How does a small protein grip a surface where exposed backbone and a few nonpolar side chains lie among charges of both signs? The bacterial ribosome hibernation promoting factor poses this problem with a sheet that runs beside a lysine-rich helix. Its polar groups are comfortable in water, and a binder must compensate them for any water it displaces.

The target sequence is: MSEIKVTVTFRHTQPTEALKRYAEQKIHRVGKYFSRPLDAHVILAVDAKERQVAEVELHAHGGMILGKEQHQDLYAAIDLAIDKIERQIKKQKEKAKLKRRRSNA

The starting design, an 88-residue minibinder, is: MSIKELFRELRRLLREAAKEAGYENFDFEIRPYNEDEDEEEYSEEEAEAADALTALMVEILRENPELEDLKEYLSEKGGVMMAVRKLQ

Predicted starting complex, target first:
């Protein structure tokens, strides 16, 4: 299982260990898609309209995968952002797999 | 600045950083996330360069406020992809 080194940053909102641990636990599930260690940066914020914003940056080979979601609840924003990233990873891996089958690789 | 101009600025800054870090013998392309693109097959040398150049790009995006609109755009697209190749 690949290790993910997670950094959590809070902006315009009070840091809590509960939110930090929640973000760390949720992001680790995407490690199963990668064979090498990854870095992730989670930014947790409140905007001017009191919307809770979670932005996840996953630093992968040859790129950066980004998911940004907002919600009334920061835990839900984290869930949505990480779900978005996982869907993008799955789509890219599924397309590469289908192409290799069709083209003999 | 337009998104096109912001991409040009990011590429310029990354090319300068790559030269300084000793990666000037690699070329790269930066594009918004595109689900239709295949995974790149890299040599060990190209894979190392891709990791290093990605890390430099992340720092540039983090440290340059004038690129904030580009970072927001890339978030809406789902990320950024980089293709790396060693020059002859």
């Amino acid at each position: 299982m690949s290790e993910i080194k997670v950094t959590v940053t809070f902006r315009h909102t009070q840091p809590t260990e509960a939110l930090k641990r929640y973000a760390e636990q949720k992001i680790h599930r995407v490690g199963k898609y990668f064979s090498r260690p990854l870095d992730a940066h989670v930014i947790l914020a409140v905007d001017a309209k009191e919307r809770q914003v979670a932005e996840v940056e996953l630093h992968a080979h040859g790129g950066m995968i980004l998911g940004k979601e907002q919600h009334q609840d920061l835990y839900a924003a984290i869930d949505l952002a990480i779900d978005k990233i996982e869907r993008q990873i799955k789509k890219q891996k599924e397309k590469a797999k289908l192409k290799r089958r069709r083209s003999n690789a | 600045m337009s998104i096109k101009e912001l991409f040009r600025e990011l590429r310029r800054l990354l090319r300068e950083a790559a030269k300084e870090a000793g990666y000037e013998n690699f070329d790269f392309e930066i594009r918004p996330y595109n689900e239709d693109e295949d995974e790149e097959e890299y040599s060990e040398e190209e894979a190392e360069a891709a990791d290093a150049l990605t890390a430099l790009m992340v720092e540039i995006l983090r440290e340059n406020p004038e690129l904030e609109d580009l970072k927001e755009y890339l978030s809406e697209k789902g990320g950024v992809m980089m293709a790396v190749r060693k020059l002859q």

Every structure here is predicted, and every verdict on binding is computed from those structures rather than measured.

At the outset, the backbone of binder G78, V80 and M82 hydrogen bonds to that of target L66, M64 and G62, respectively. The binder's second and third helices meet the sheet, while an acidic loop reaches toward the target helix. This design is the first baseline, and a mutation is carried forward only if it improves predicted binding.

The first trial, E37Q, removes a charge from a binder loop residue that has no lasting contact with the target. The variant is predicted to bind as well as the baseline. The glutamine only grazes target Q92, so there seems to be little to gain or lose.

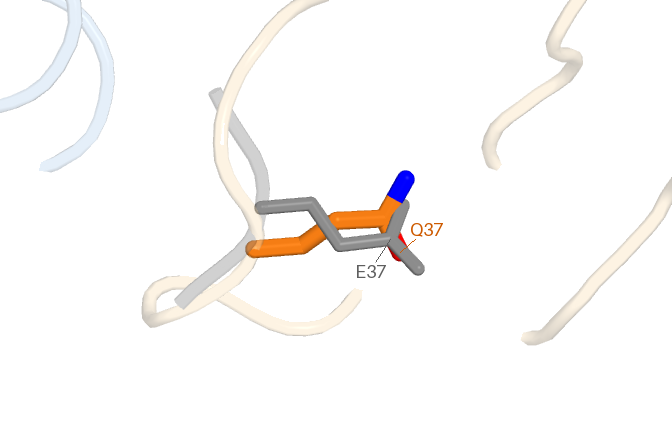
E37Q, with no target residue near enough to draw; close-ups show the old side chain in gray, the new one in orange and any target residues in blue. Dashes in these pictures mark polar contacts in a single prediction; only those that persist from model to model count as bonds in the text.

In the same loop, E39S replaces a glutamate that forms a salt bridge with target K93. Following this mutation, modelled binding is about as strong as before. The serine brushes target K99, and binder E35 loses its bridge to target K91. New contacts from binder Y33 and D51 to target I65 and G62 may compensate.

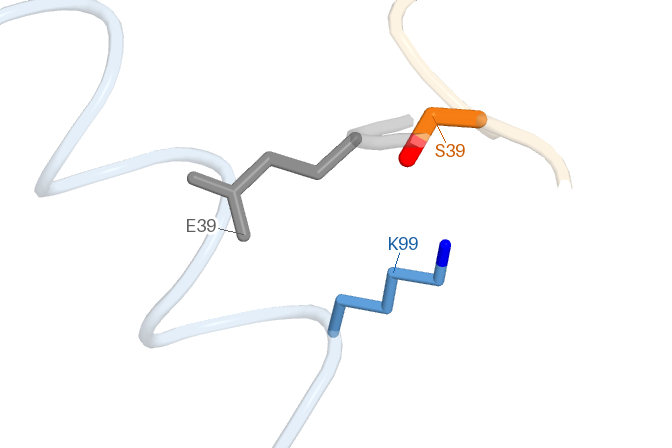
E39S beside target K99, with the old binder laid onto the new pose.

L61W enlarges a residue in the binder's second helix that just reaches target M64. It appears inconsequential for predicted binding. The tryptophan rests against target M64 and L66, but binder Y33 stops packing against target Q88, so one contact may simply be traded for another.

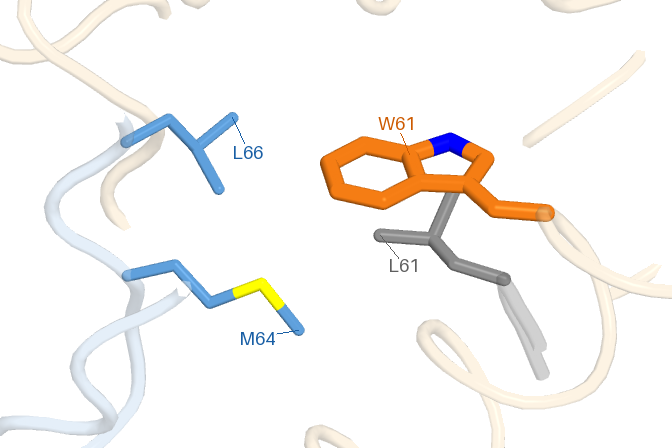
L61W with target M64 and L66.

E35H removes the binder loop's salt bridge to target K91. The variant behaves in the model much like the baseline. The pose shifts and the histidine settles against target Q92. Binder S75 gains a hydrogen bond to target K84, while binder T54 and R62 lose theirs to target G63 and H41. An unchanged outcome can conceal a rearranged interface.

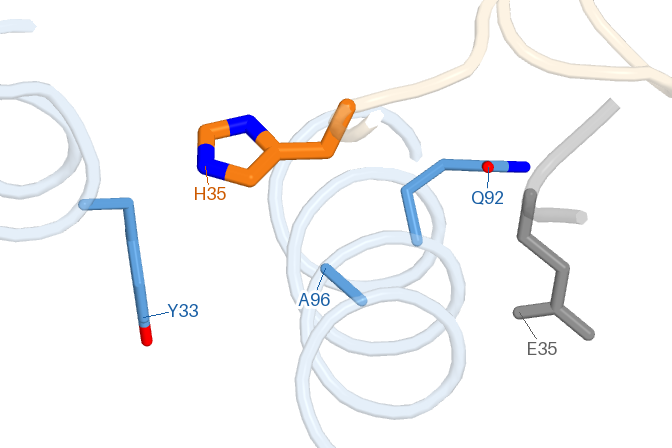
E35H with target Y33, Q92 and A96, the old binder superimposed on the new pose.

In the binder's third helix, E76Y replaces a glutamate that skims target K84. Afterward, the binder is expected to hold the target about as strongly as before. The tyrosine finds no consistent partner, which probably leaves its large surface unused.

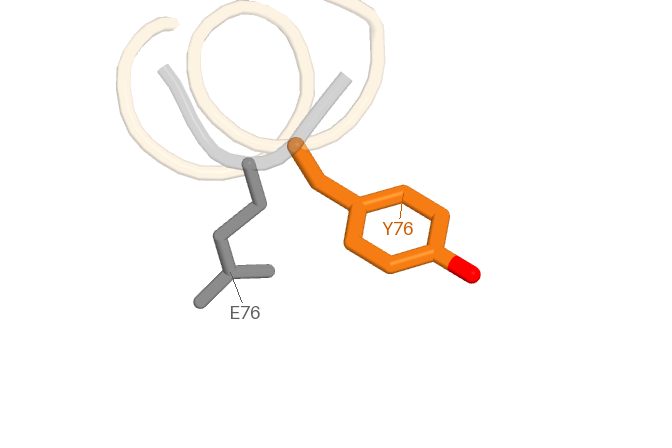
E76Y, with no target residue close enough to show.

R62G strips the binder's second helix of an arginine that hydrogen bonds to target H41 and pairs with target E57. The mutation appears to matter little for computed binding. Glycine keeps neither interaction, suggesting that they bring little net benefit in this baseline. Exposed polar pairs often barely repay the cost of shedding water.

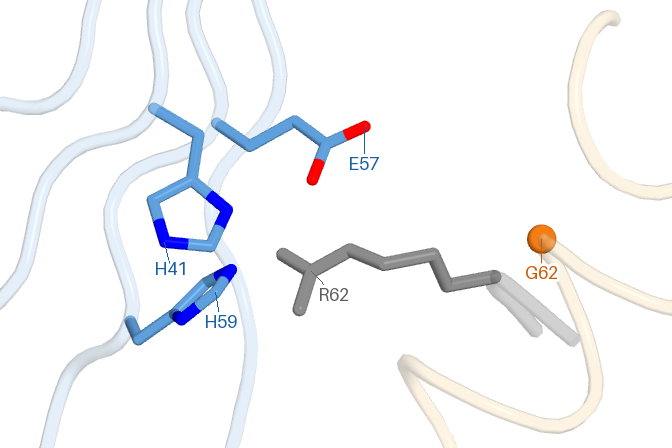
R62G with target H41, E57 and H59.

D51E lengthens an acid in the same helix that forms a salt bridge with target R36 and a hydrogen bond with target H61. The variant is predicted to be roughly equivalent to the baseline. Its pose is too uncertain, however, to say what the glutamate touches or to explain the result.

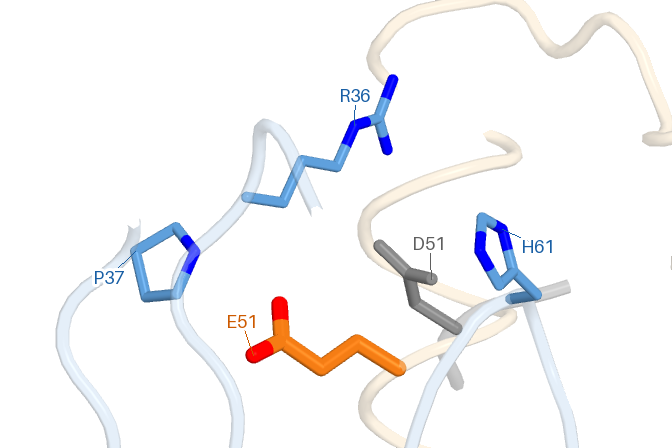
D51E with target R36, P37 and H61.

E76R reverses the charge of the binder glutamate lying at the edge of target K84. Following the swap, predicted binding stays about level. Like tyrosine, arginine makes no sustained contact, consistent with a position that is peripheral in this pose.

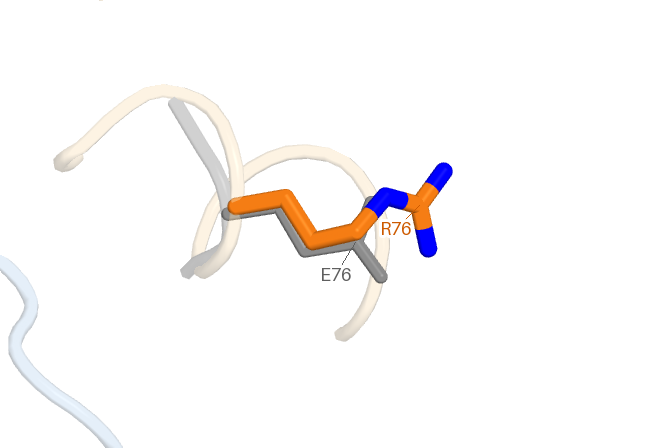
E76R, with no target residue within drawing distance.

D36W puts a large aromatic group in the binder loop, in place of an aspartate paired with target K95. It appears beneficial to predicted binding and becomes part of the baseline. The tryptophan itself only grazes target Q92. Elsewhere, binder Y33 and M81 gain packing against target I65 and G62, and binder E37 bridges to target K99, although binder E35 lets go of target K91. The benefit may come from the way the loop resettles more than from the ring itself.

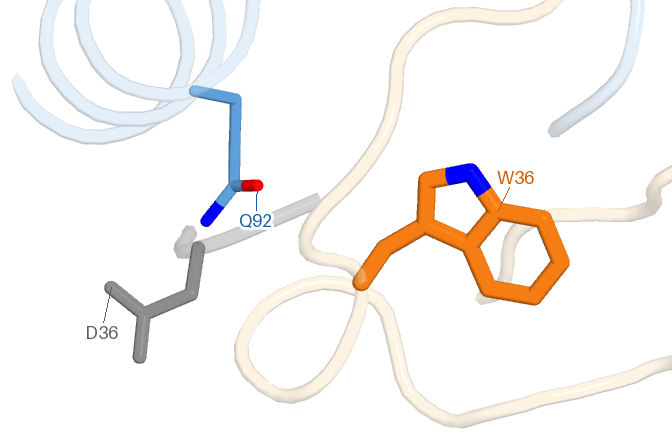
D36W beside target Q92, with the old binder overlaid on the new pose.

Y33R replaces the binder loop tyrosine that now lies against target I65, Q88 and Q92. The variant is modelled as a match for the new baseline. Arginine retains only the I65 contact. The loop's salt bridges to target K99 disappear, perhaps offset in part by a new one between binder E76 and target K84.

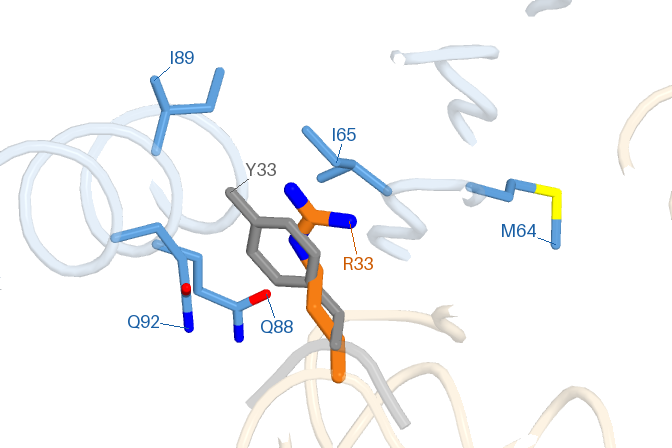
Y33R with target M64, I65, Q88, I89 and Q92.

L74A trims a leucine in the binder's third helix that lightly touches target L66. With this change, expected binding is much as before. Alanine remains in marginal contact with L66, and binder L61 gains packing against target M64. The leucine's bulk apparently adds little at the interface.

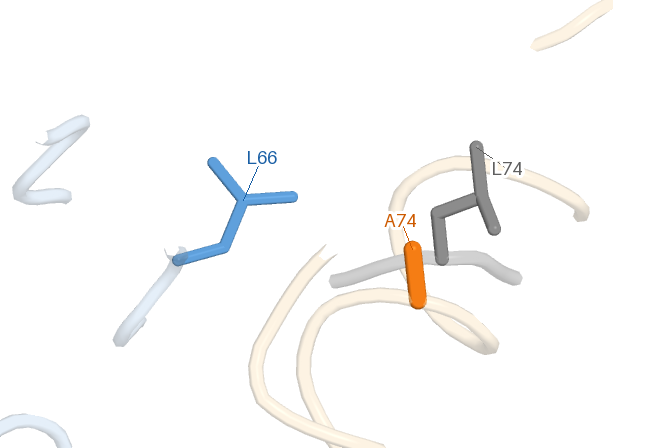
L74A beside target L66.

V58G removes a side chain in the binder's second helix that rests on target H59. The mutation appears highly beneficial to predicted binding and joins D36W in the baseline. Glycine makes only glancing contact with target E57, H59 and M64, but its neighbors engage: binder T54 packs against target H59, binder M57 against target M64, and the backbone of binder R62 hydrogen bonds to target R11. Some contacts go, including the bridge from binder K71 to target E57. Glycine usually destabilizes a helix, so a plausible reading is that valine acts as a spacer, and that a closer fit without it outweighs the cost.

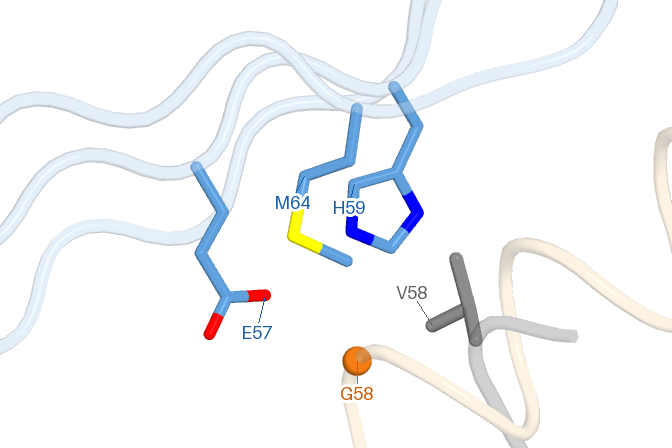
V58G with target E57, H59 and M64.

G58K places a long, positive side chain at that same binder position, where glycine skirts target E57, H59 and M64. The variant is predicted to be a severely compromised binder. Lysine forms a salt bridge with target E57 and leans on target M64, yet binder M57 loses its own hold on M64, and binder R62 loses contacts with target R11 and I43. As with valine, a side chain here seems to obstruct its neighbors, however attractive its own contacts look.

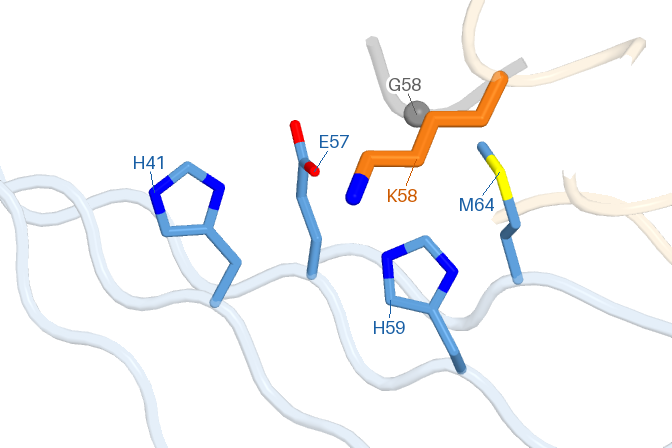
G58K with target H41, E57, H59 and M64.

E72R reverses a charge in the binder's third helix that pairs with target K68. Following this mutation, the binder is expected to bind more weakly. Both the new arginine and binder K71 sit close to K68, so repulsion probably takes the place of attraction.

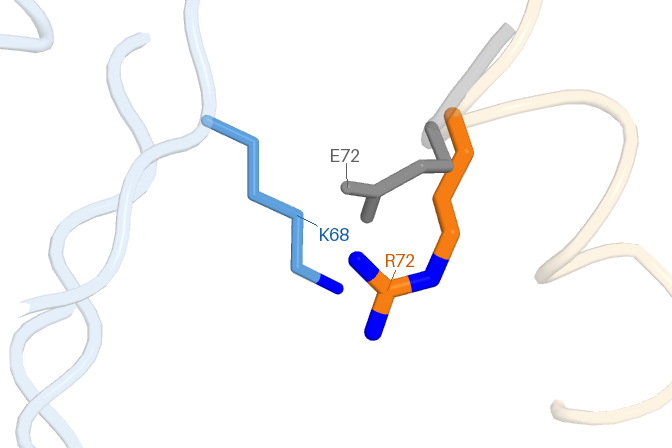
E72R beside target K68.

D51N neutralizes an aspartate in the binder's second helix, which in the current baseline no longer has a stable target partner. It appears inconsequential for modelled binding. Asparagine just reaches target H61 and G62, presumably too lightly to matter.

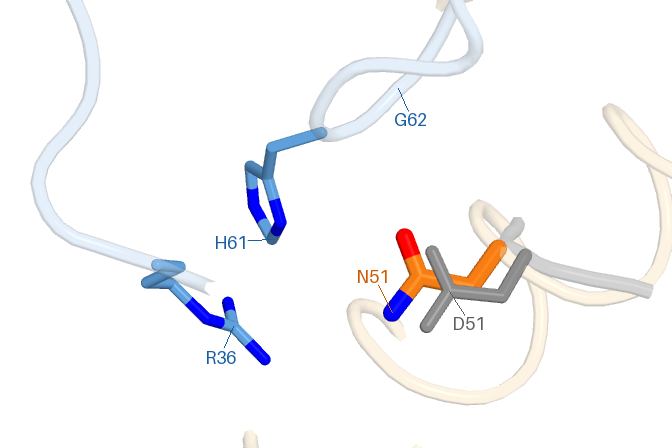
D51N with target R36, H61 and G62.

Further along that helix, M57Y replaces the methionine nestled against target M64. The variant behaves in the prediction as a far poorer binder. Tyrosine still packs against M64, and binder M81 even gains contact with target G62, so the contacts do not explain the loss. A rigid ring with a polar tip may fit this space less well than flexible methionine.

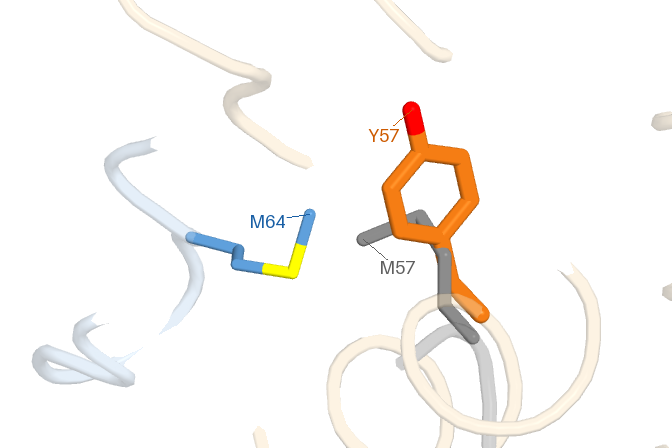
M57Y beside target M64.

R62D substitutes an acid for the binder arginine that now lies across target H41, I43 and E57, forms a salt bridge with E57, and bonds through its backbone to the like-charged target R11. After this change, computed binding is much weaker. Aspartate sits near target E55 and E57, and a restored bridge from binder K71 to E57 does not rescue it. Since glycine is tolerated here in the starting design, repulsion is a likely cause, though the arginine's packing may also matter more in the present baseline.

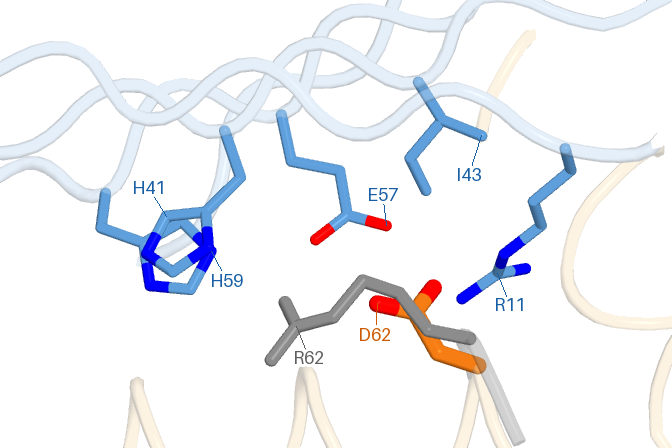
R62D with target R11, H41, I43, E57 and H59.

W36E returns an acid to the binder loop, replacing the tryptophan whose backbone hydrogen bonds to target Q92. It appears beneficial to predicted binding and is kept. Glutamate only brushes target K95, but the backbones of binder E35 and E37 now hydrogen bond to that lysine, while binder Y33 loses a backbone bond to target Q92. Tryptophan improves on aspartate and, with V58G present, glutamate improves on tryptophan, so neither charge nor size alone accounts for the series. The residue probably acts through the placement of the loop.

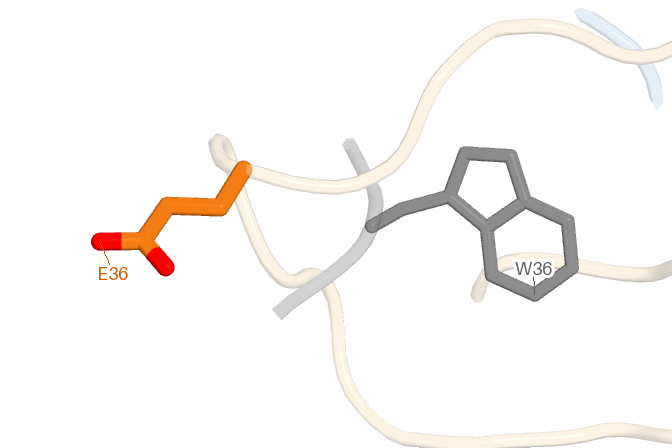
W36E, with the old binder laid onto the new pose and no target residue near enough to draw.

The best design overall is D36E+V58G relative to the start. It is predicted to bind far better than the starting design, and its interface is modelled with confidence.

Its sequence is: MSIKELFRELRRLLREAAKEAGYENFDFEIRPYNEEEDEEEYSEEEAEAADALTALMGEILRENPELEDLKEYLSEKGGVMMAVRKLQ

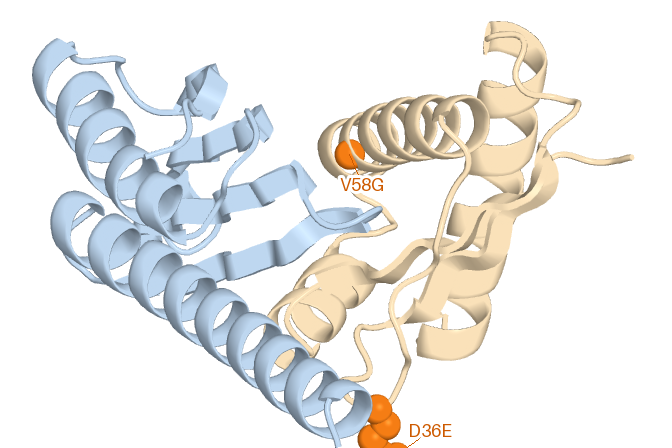
The whole final complex, with the target in pale blue, the binder in pale orange and side chains that differ from the start as orange spheres.

For this target, the predictions favor a binder that pairs with the exposed strand and lays a helix snugly against the sheet. Binder G78, V80 and M82 supply the backbone pairing to target L66, M64 and G62 in both the starting and final designs, although no trial tests them. Binder T54, M57, L61 and V80 gather around target M64. Methionine is strongly preferred to tyrosine at binder position 57, and glycine to valine or lysine at 58, so added bulk at these two positions is best avoided.

Around that center, the predictions favor charges matched to their local partners: an acid at binder position 72 facing target K68, and arginine over aspartate at binder position 62, near target E55 and E57. Reversing either charge weakens modelled binding. In the binder loop, glutamate at 36 is favored, with the neighboring backbone engaging target K95, whereas the substitutions tried at binder positions 33, 35, 37, 39, 51, 61, 74 and 76 make little difference. Each predicted gain comes from a residue that itself hardly touches the target, so a side chain is best judged by what it allows the rest of the interface to do.